Scientist: The chemical problem is to cover a largely helical surface where greasy side chains lie among charged ones, without burying a charge unpaired. The target is a type II secretion system GspE N-terminal domain-containing protein from Planctomycetales, possibly just one domain of it.

Its sequence is: MYFGMHLVRQGLLTTDDFFALLEQQVASRPPMGALAIETGKLTMKQVFEVLEAQCEETSQMFGEAAVRLGFLSEQDLAVLIYEQARRAMSMTELLVLNGHAEPETAEHWLQQYRDHQGRVTQMTTKSVAEDAASAAVS

Our starting 63-residue minibinder is: PSNLTKEELFNVMADFRRVLKEGGFDSRKEKEEKKERFYEKQKKKLGDEKKAKRVSDVLFALP

In silico complex, binder last:
Amino acid sequence: MYFGMHLVRQGLLTTDDFFALLEQQVASRPPMGALAIETGKLTMKQVFEVLEAQCEETSQMFGEAAVRLGFLSEQDLAVLIYEQARRAMSMTELLVLNGHAEPETAEHWLQQYRDHQGRVTQMTTKSVAEDAASAAVS
Amino acid sequence: PSNLTKEELFNVMADFRRVLKEGGFDSRKEKEEKKERFYEKQKKKLGDEKKAKRVSDVLFALP
């Protein structure tokens, strides 16, 4: 998220390209039920029972229902949430996939972002915000 | 075009960061309520229902 915003500020991405990459990132994550089966945390039968419970209680998230039914511990759910997020495509991978950068270029931009972020921690955020506002006006 | 300016993008992201700091995404109902409030706020600020819906949908679906 913040790396992509940095690229927009630098003029390396448009706002439209950034949001399209975010949409692709969301679409790239595995469904929780599929991930739970793959990791051996739930059986196929248990996944269907959780889905059925969600139909009866539509405000409940899959993981909440699985914990309520006793099929997952809170710890197992936390691990699955972490795994789901980790398996989403990175912004760097998406930049390359969509032709915004070669792999080497995307890695270079990521390194520049990390170095800039270190400098921003030592500098006031007010100065950074003013630079972003000036770029947006031009 | 109908696209966000850089200023609009950074304002939208600042508003979303405030929503994240509040917490309360423990249930689908709470998430939907926060999403609806965020959508209405962006609709007023951007003056464009399509833009407000797009930013709300993608941000509230992030992993």
């Amino acid at each position: 998220m913040y790396f992509g915003m940095h690229l927009v500020r630098q003029g390396l991405l448009t706002t439209d390209d950034f949001f399209a990459l975010l949409e692709q990132q969301v679409a790239s994550r595995p469904p929780m039920g599929a991930l739970a089966i793959e990791t051996g945390k739930l059986t196929m039968k248990q996944v269907f029972e959780v889905l059925e419970a969600q139909c009866e209680e539509t405000s409940q998230m899959f993981g909440e229902a699985a914990v309520r039914l006793g099929f997952l511990s809170e710890q197992d759910l936390a691990v699955l949430i972490y795994e789901q997020a980790r398996r989403a495509m990175s912004m760097t991978e998406l930049l390359v996939l969509n032709g915004h950068a070669e792999p080497e270029t995307a890695e270079h931009w990521l390194q520049q972002y990390r170095d800039h972020q270190g400098r921003v921690t030592q500098m006031t955020t007010k100065s950074v915000a003013e630079d972003a506002a000036s770029a947006a006006v031009s | 075009p109908s696209n966000l300016t850089k200023e609009e993008l950074f304002n939208v992201m600042a508003d979303f960061r405030r929503v994240l700091k509040e917490g309360g995404f423990d249930s689908r109902k709470e998430k939907e309520e926060k999403k609806e409030r965020f959508y209405e706020k962006q609709k007023k600020k951007l003056g464009d229902e399509k833009k407000a819906k797009r930013v709300s949908d993608v941000l509230f679906a992030l992993p």

Colleague: Every structure and outcome here is computed, with binding judged from predicted complexes rather than measured. The binder starts with helix 1 against target M5, V8 and F18, and helix 3 against target F19, L22 and E23. Each trial mutates the baseline, our best binder so far.

Scientist: Give me a call on S2→I + R17→F: keep, cut, or indifferent?

Colleague: Keep; predicted binding improves. In the binder's opening loop, S2 has no stable contact, whereas isoleucine reaches target F19. On helix 1, R17 only grazes target Y2, while phenylalanine lies against target M1, Y2 and M5. Both plausibly cover exposed hydrophobic surface, though I can't divide the credit. This becomes the baseline.

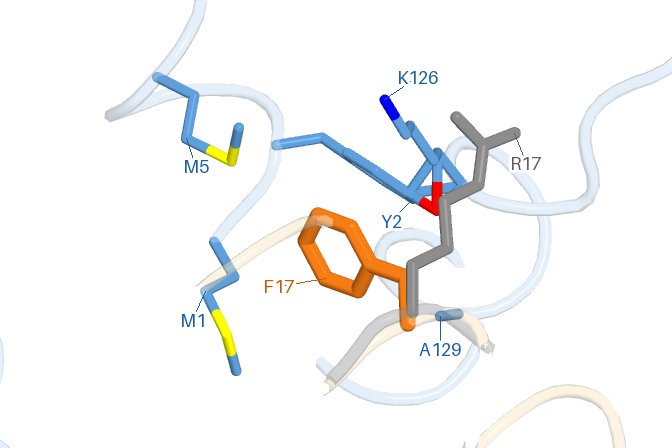
R17→F near target M1, Y2 and M5, with the old binder overlaid on the new pose, the old side chain gray, the new orange and target residues blue. In every panel, a dashed line is a polar contact in that particular model; the text follows the consensus of the predictions, so the two can differ.

Scientist: Characterise the effect of K6→W + V58→W on binding to the target.

Colleague: Strongly unfavourable: predicted binding suffers badly. In the baseline, K6 on helix 1 touches target V8 and T15, and V58 on helix 3 nestles among target F19, L22 and E23. The variant has no reliable placement. Either tryptophan may be too bulky, but that is inference.

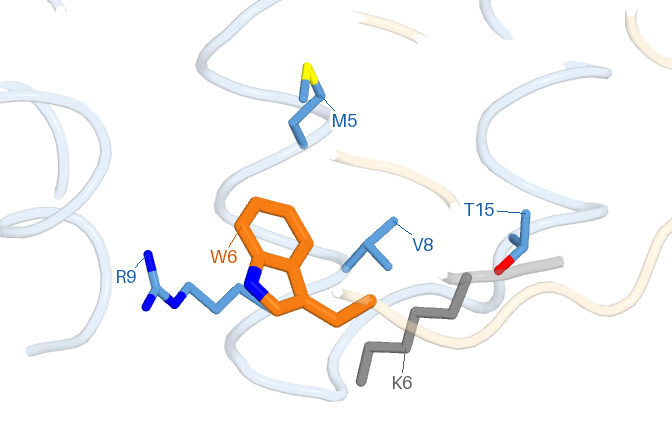
K6→W with target M5, V8, R9 and T15.

Scientist: If we introduced I2→N + K21→T, should we expect the binder to improve?

Colleague: No, expect a steep decline. Binder position 2 trades its contact with target F19 for a backbone hydrogen bond to target D16, binder N3 loses its own bond there, and the pose moves. Position 21 on helix 1 has no lasting contact either way. The polar replacement seems poor compensation for uncovering an aromatic ring.

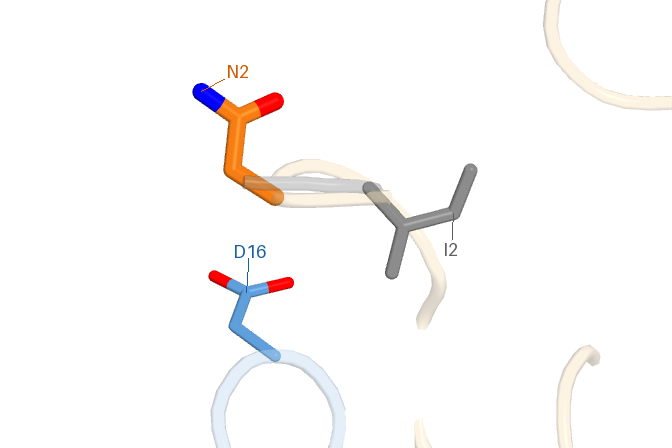
I2→N beside target D16, with the old binder overlaid on the new pose.

Scientist: Keep, cut, or indifferent on K6→I + M13→Y + F17→V + L59→F?

Colleague: Indifferent; predicted binding is about flat, so the baseline stays. On helix 1, I6 retains lysine's contacts and Y13 adds target Y2 to methionine's M1 and M5, but V17 loses touch with all three. On helix 3, F59 settles against target M1, which leucine only brushes. The pose shifts, and gains may offset losses.

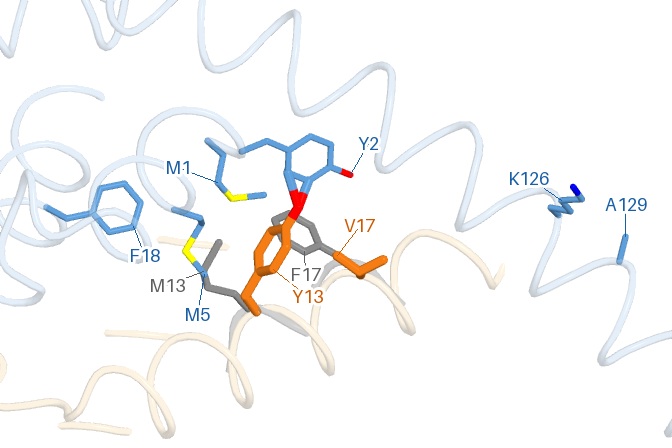
M13→Y and F17→V near target M1, Y2, M5 and F18.

Scientist: How would you characterise L9→S + A61→Q?

Colleague: Very unfavourable, with no dependable complex predicted. Baseline L9 on helix 1 rests against target T15 and F18; A61 on helix 3 touches target V26 and makes a backbone hydrogen bond to target R29. Serine probably leaves a hydrophobic patch unfilled, though glutamine may contribute.

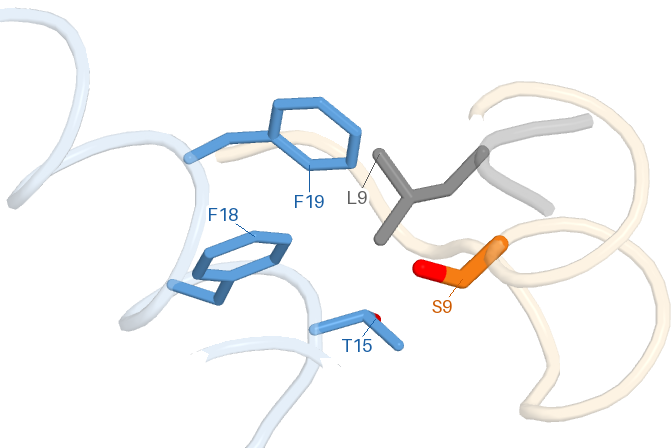
L9→S with target T15, F18 and F19.

Scientist: Should we expect improvement from L9→F + R28→H?

Colleague: Yes, improvement is expected, and both carry forward. F9 keeps target T15 and F18 and adds M5, V8 and F19, suggesting that the broad ring fills this patch better. On helix 2, position 28 exchanges a salt bridge with target E64 and contact with target L77 for hydrogen bonds to the backbone of target S59 and, through its own backbone, to E64. The pose also moves, and neither mutation is isolated.

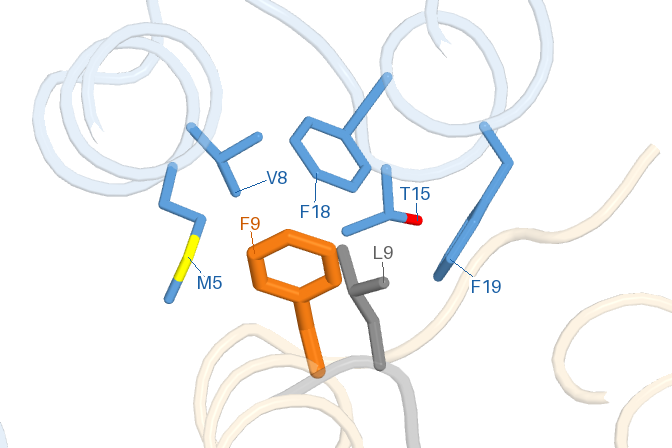
L9→F among target M5, V8, T15, F18 and F19.

Scientist: What's your call on P1→S + H28→R + V58→I + L62→I?

Colleague: Keep; modelled binding improves, giving a new baseline. At the binder's tip, S1 hydrogen-bonds to target D16, which proline only skims. The restored R28 bonds to the backbone of target T58 and Q60 instead of S59, and lies along target S59 to M61; its guanidinium is well suited to exposed carbonyls. I58 keeps valine's partners. Nearby, I62 retains target L22 and its backbone bond to target R29 but gives up others, including V26. The gain belongs to the set.

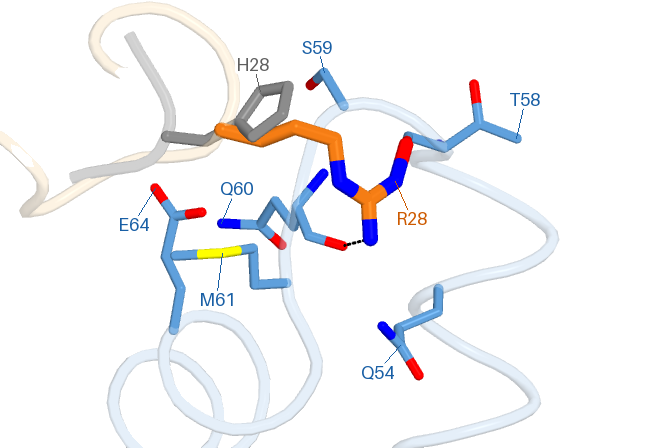
H28→R with target Q54, T58, S59, Q60, M61 and E64.

Scientist: Characterise K6→V + N11→A + E49→K + A61→P.

Colleague: Unfavourable: predicted binding falls sharply. K6 touches target V8 and bonds to its backbone, whereas valine merely brushes target T15. P61 loses alanine's bond to target R29, binder I62 loses its hold, and the pose shifts. Proline may distort the end of helix 3. Positions 11 and 49, on helices 1 and 3, make no steady contact before or after.

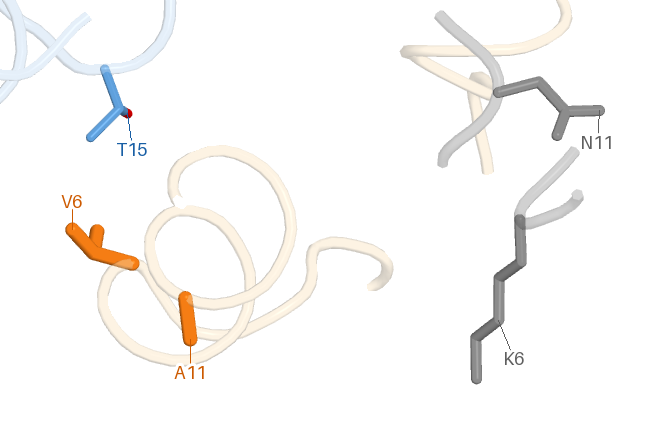
K6→V and N11→A with target T15, the old binder overlaid on the new pose.

Scientist: Would N11→A + S27→T + F38→L + A61→P improve the binder?

Colleague: No, expect a decline. Loop residue 27 goes from grazing target E64 to resting on it, while positions 11 and 38, the latter on helix 2, stay off the interface. P61 touches target V26 but again loses the R29 bond. That recurring loss casts suspicion on proline, although N11→A accompanies it both times.

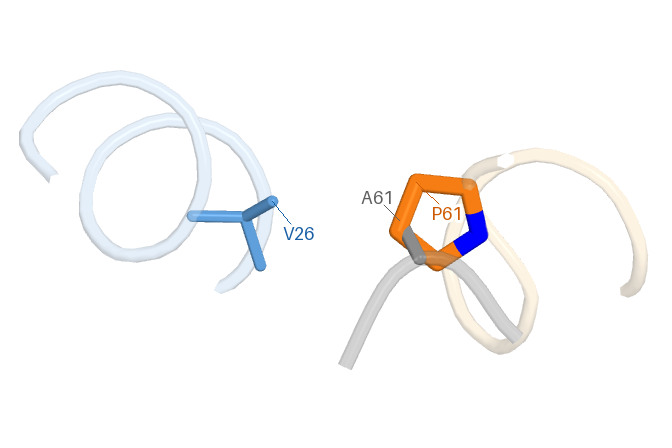
A61→P beside target V26.

Scientist: Keep or cut S1→H + I2→V + K6→A + D26→Y?

Colleague: Cut; predicted binding is much worse. H1 loses serine's bond to target D16, and A6 loses lysine's grip on target V8. V2 still touches target F19 and adds backbone bonding, while loop position 26 only skims target E64 either way. The lost side-chain bonds may matter, as may binder I62 releasing target R29.

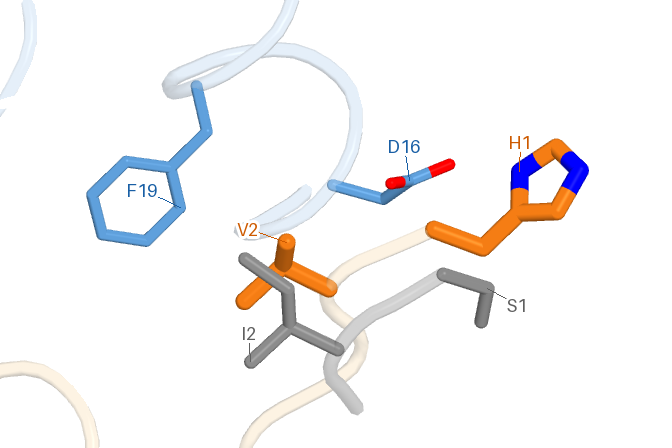
I2→V and S1→H with target D16 and F19.

Scientist: What is the effect of F9→Y + F17→A + F25→Y + A61→I?

Colleague: Highly unfavourable in the prediction, which finds no trustworthy pose. Tyrosine could push a hydroxyl into F9's greasy site, and alanine removes the ring covering target M1, Y2 and M5. A61's bond to target R29 is also at stake, while loop residue F25 has no steady contact to lose. I can't single out a cause.

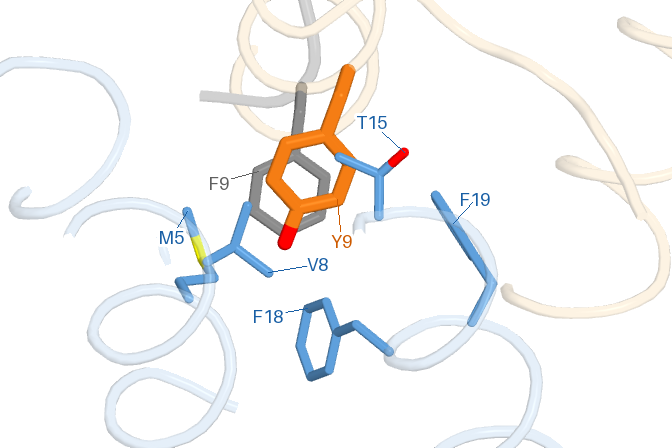
F9→Y with target M5, V8, T15, F18 and F19.

Scientist: Should D26→E + R28→Y + R54→Y + L59→I improve things?

Colleague: No, expect a large decline. Y28 bonds to the backbone of target S59 in place of arginine's T58 and Q60. On helix 3, Y54 swaps a salt bridge with target E23 for contact with target F19, which position 59 continues to touch. E26 loses a faint contact with target E64. The rings seem not to replace the arginines' polar interactions.

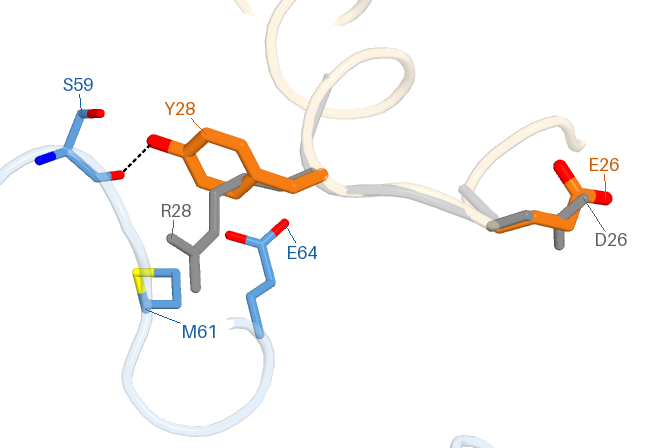
R28→Y and D26→E near target S59, M61 and E64, with the old binder overlaid on the new pose.

Scientist: Give me a call on L4→S + R28→N.

Colleague: Cut; computed binding worsens greatly. L4 covers target F19 and makes a backbone bond to target T15. Serine does neither, and binder I2 and N3 let go too, suggesting that leucine anchors the opening loop. The shorter N28 bonds to target S59, backbone to backbone, but loses T58 and Q60, so either mutation could be responsible.

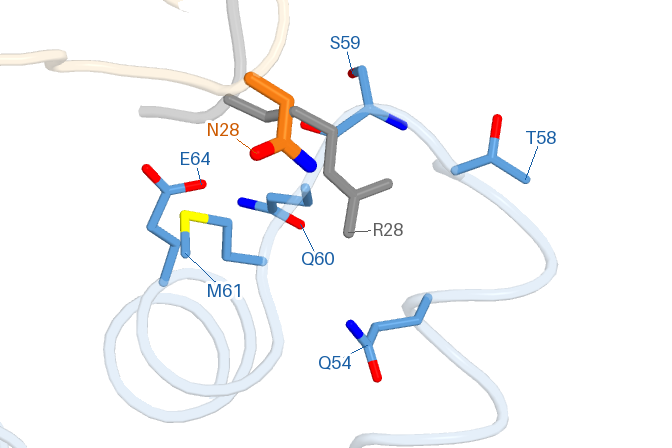
R28→N with target Q54, T58, S59, Q60, M61 and E64.

Scientist: Characterise F9→I + F10→Y + R28→K + V55→S.

Colleague: Severely unfavourable, with no convincing complex predicted. Baseline F10 on helix 1 lies against target M5, V8 and R9 beside F9, and V55 on helix 3 touches target F19. Shrinking or adding polarity at these positions plausibly weakens the hydrophobic core, and lysine offers fewer hydrogen-bond donors than R28.

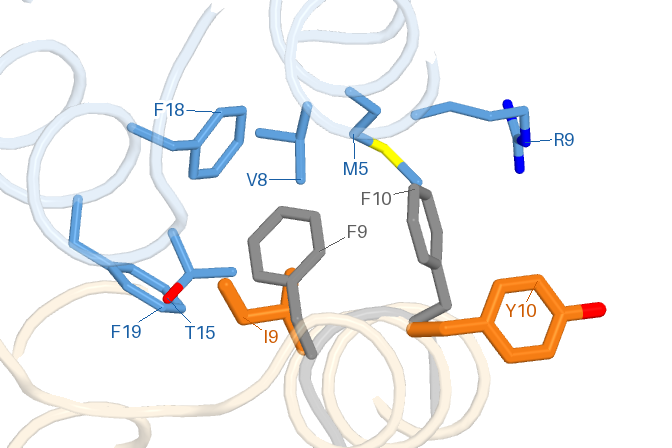
F9→I and F10→Y overlaid on the baseline pose, with target M5, V8, R9, T15, F18 and F19.

Scientist: Should we expect better from R54→Y + V55→I?

Colleague: No, a decline is expected. Y54 again trades the bridge to target E23 for target F19. I55 touches that ring as valine does, but binder L4 and M13 lose it. Crowding around the ring and the missing charge pair are both plausible explanations.

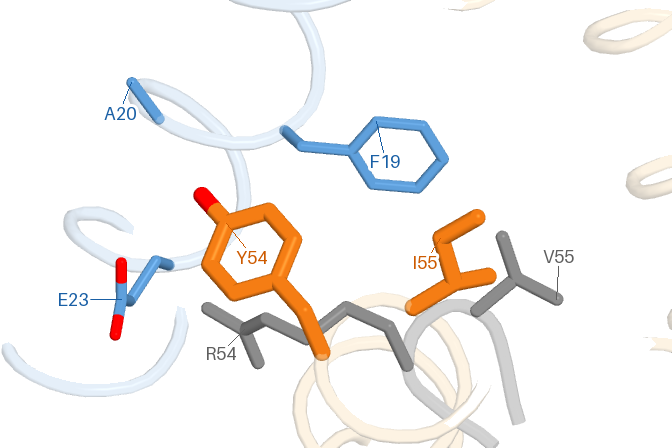
R54→Y and V55→I with target F19, A20 and E23.

Scientist: And your call on N3→T + K6→L + S27→G + K29→D?

Colleague: Cut; predicted binding worsens. T3 still bonds to target D16, and L6 touches target V8 without lysine's backbone bond. G27 and, on helix 2, D29 only graze the target loop around S59, remaining peripheral like their predecessors. Binder L4 slips off target F19. These modest changes offer no clear explanation.

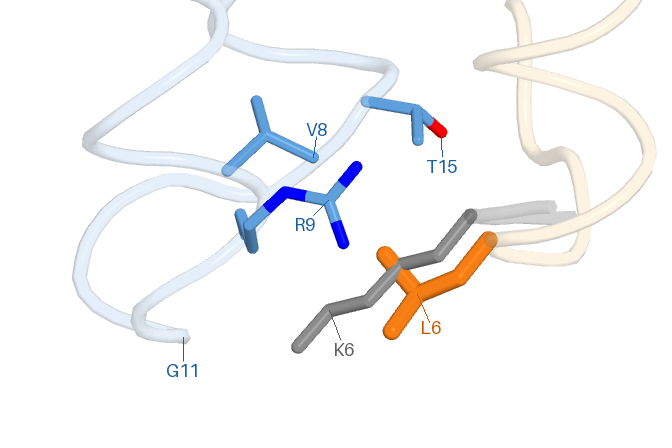
K6→L with target V8, R9, G11 and T15.

Scientist: Which design comes out best overall?

Colleague: The one carrying P1→S + S2→I + L9→F + R17→F + V58→I + L62→I. Its modelled interface is confident, and its predicted binding is far better than the start's.

Its sequence is: SINLTKEEFFNVMADFFRVLKEGGFDSRKEKEEKKERFYEKQKKKLGDEKKAKRVSDILFAIP

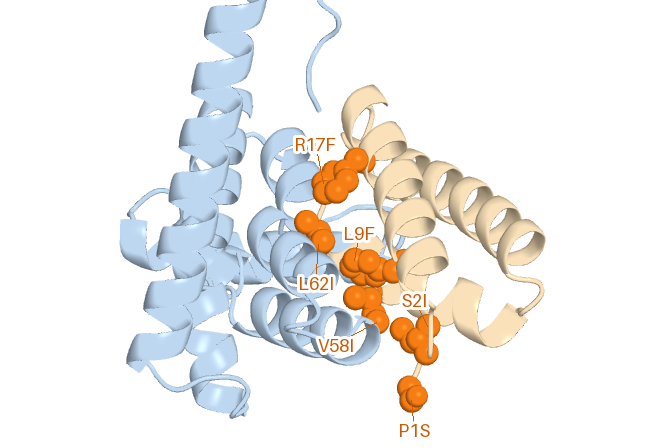
The final complex, with the target pale blue, the binder pale orange and side chains differing from the start as orange spheres.

Scientist: So what does this target want from a binder?

Colleague: The predictions favour a hydrophobic centre with polar edges. Binder F9, F10, M13 and F17 cover the target patch spanning M1, Y2, M5, V8 and F18. Aliphatic side chains at binder 2, 4, 55, 58 and 59 surround target F19, with 58 and 62 meeting target L22. At the rim, they favour binder S1 for target D16, K6 and R28 for target backbone, R54 for target E23, and alanine at 61, whose backbone bonds to target R29.

They disfavour designs with polar replacements at binder 2, 4, 9 or 55, tryptophans at 6 and 58, proline at 61 or tyrosine at 54. Since every trial combines mutations, these remain inferred preferences for individual positions.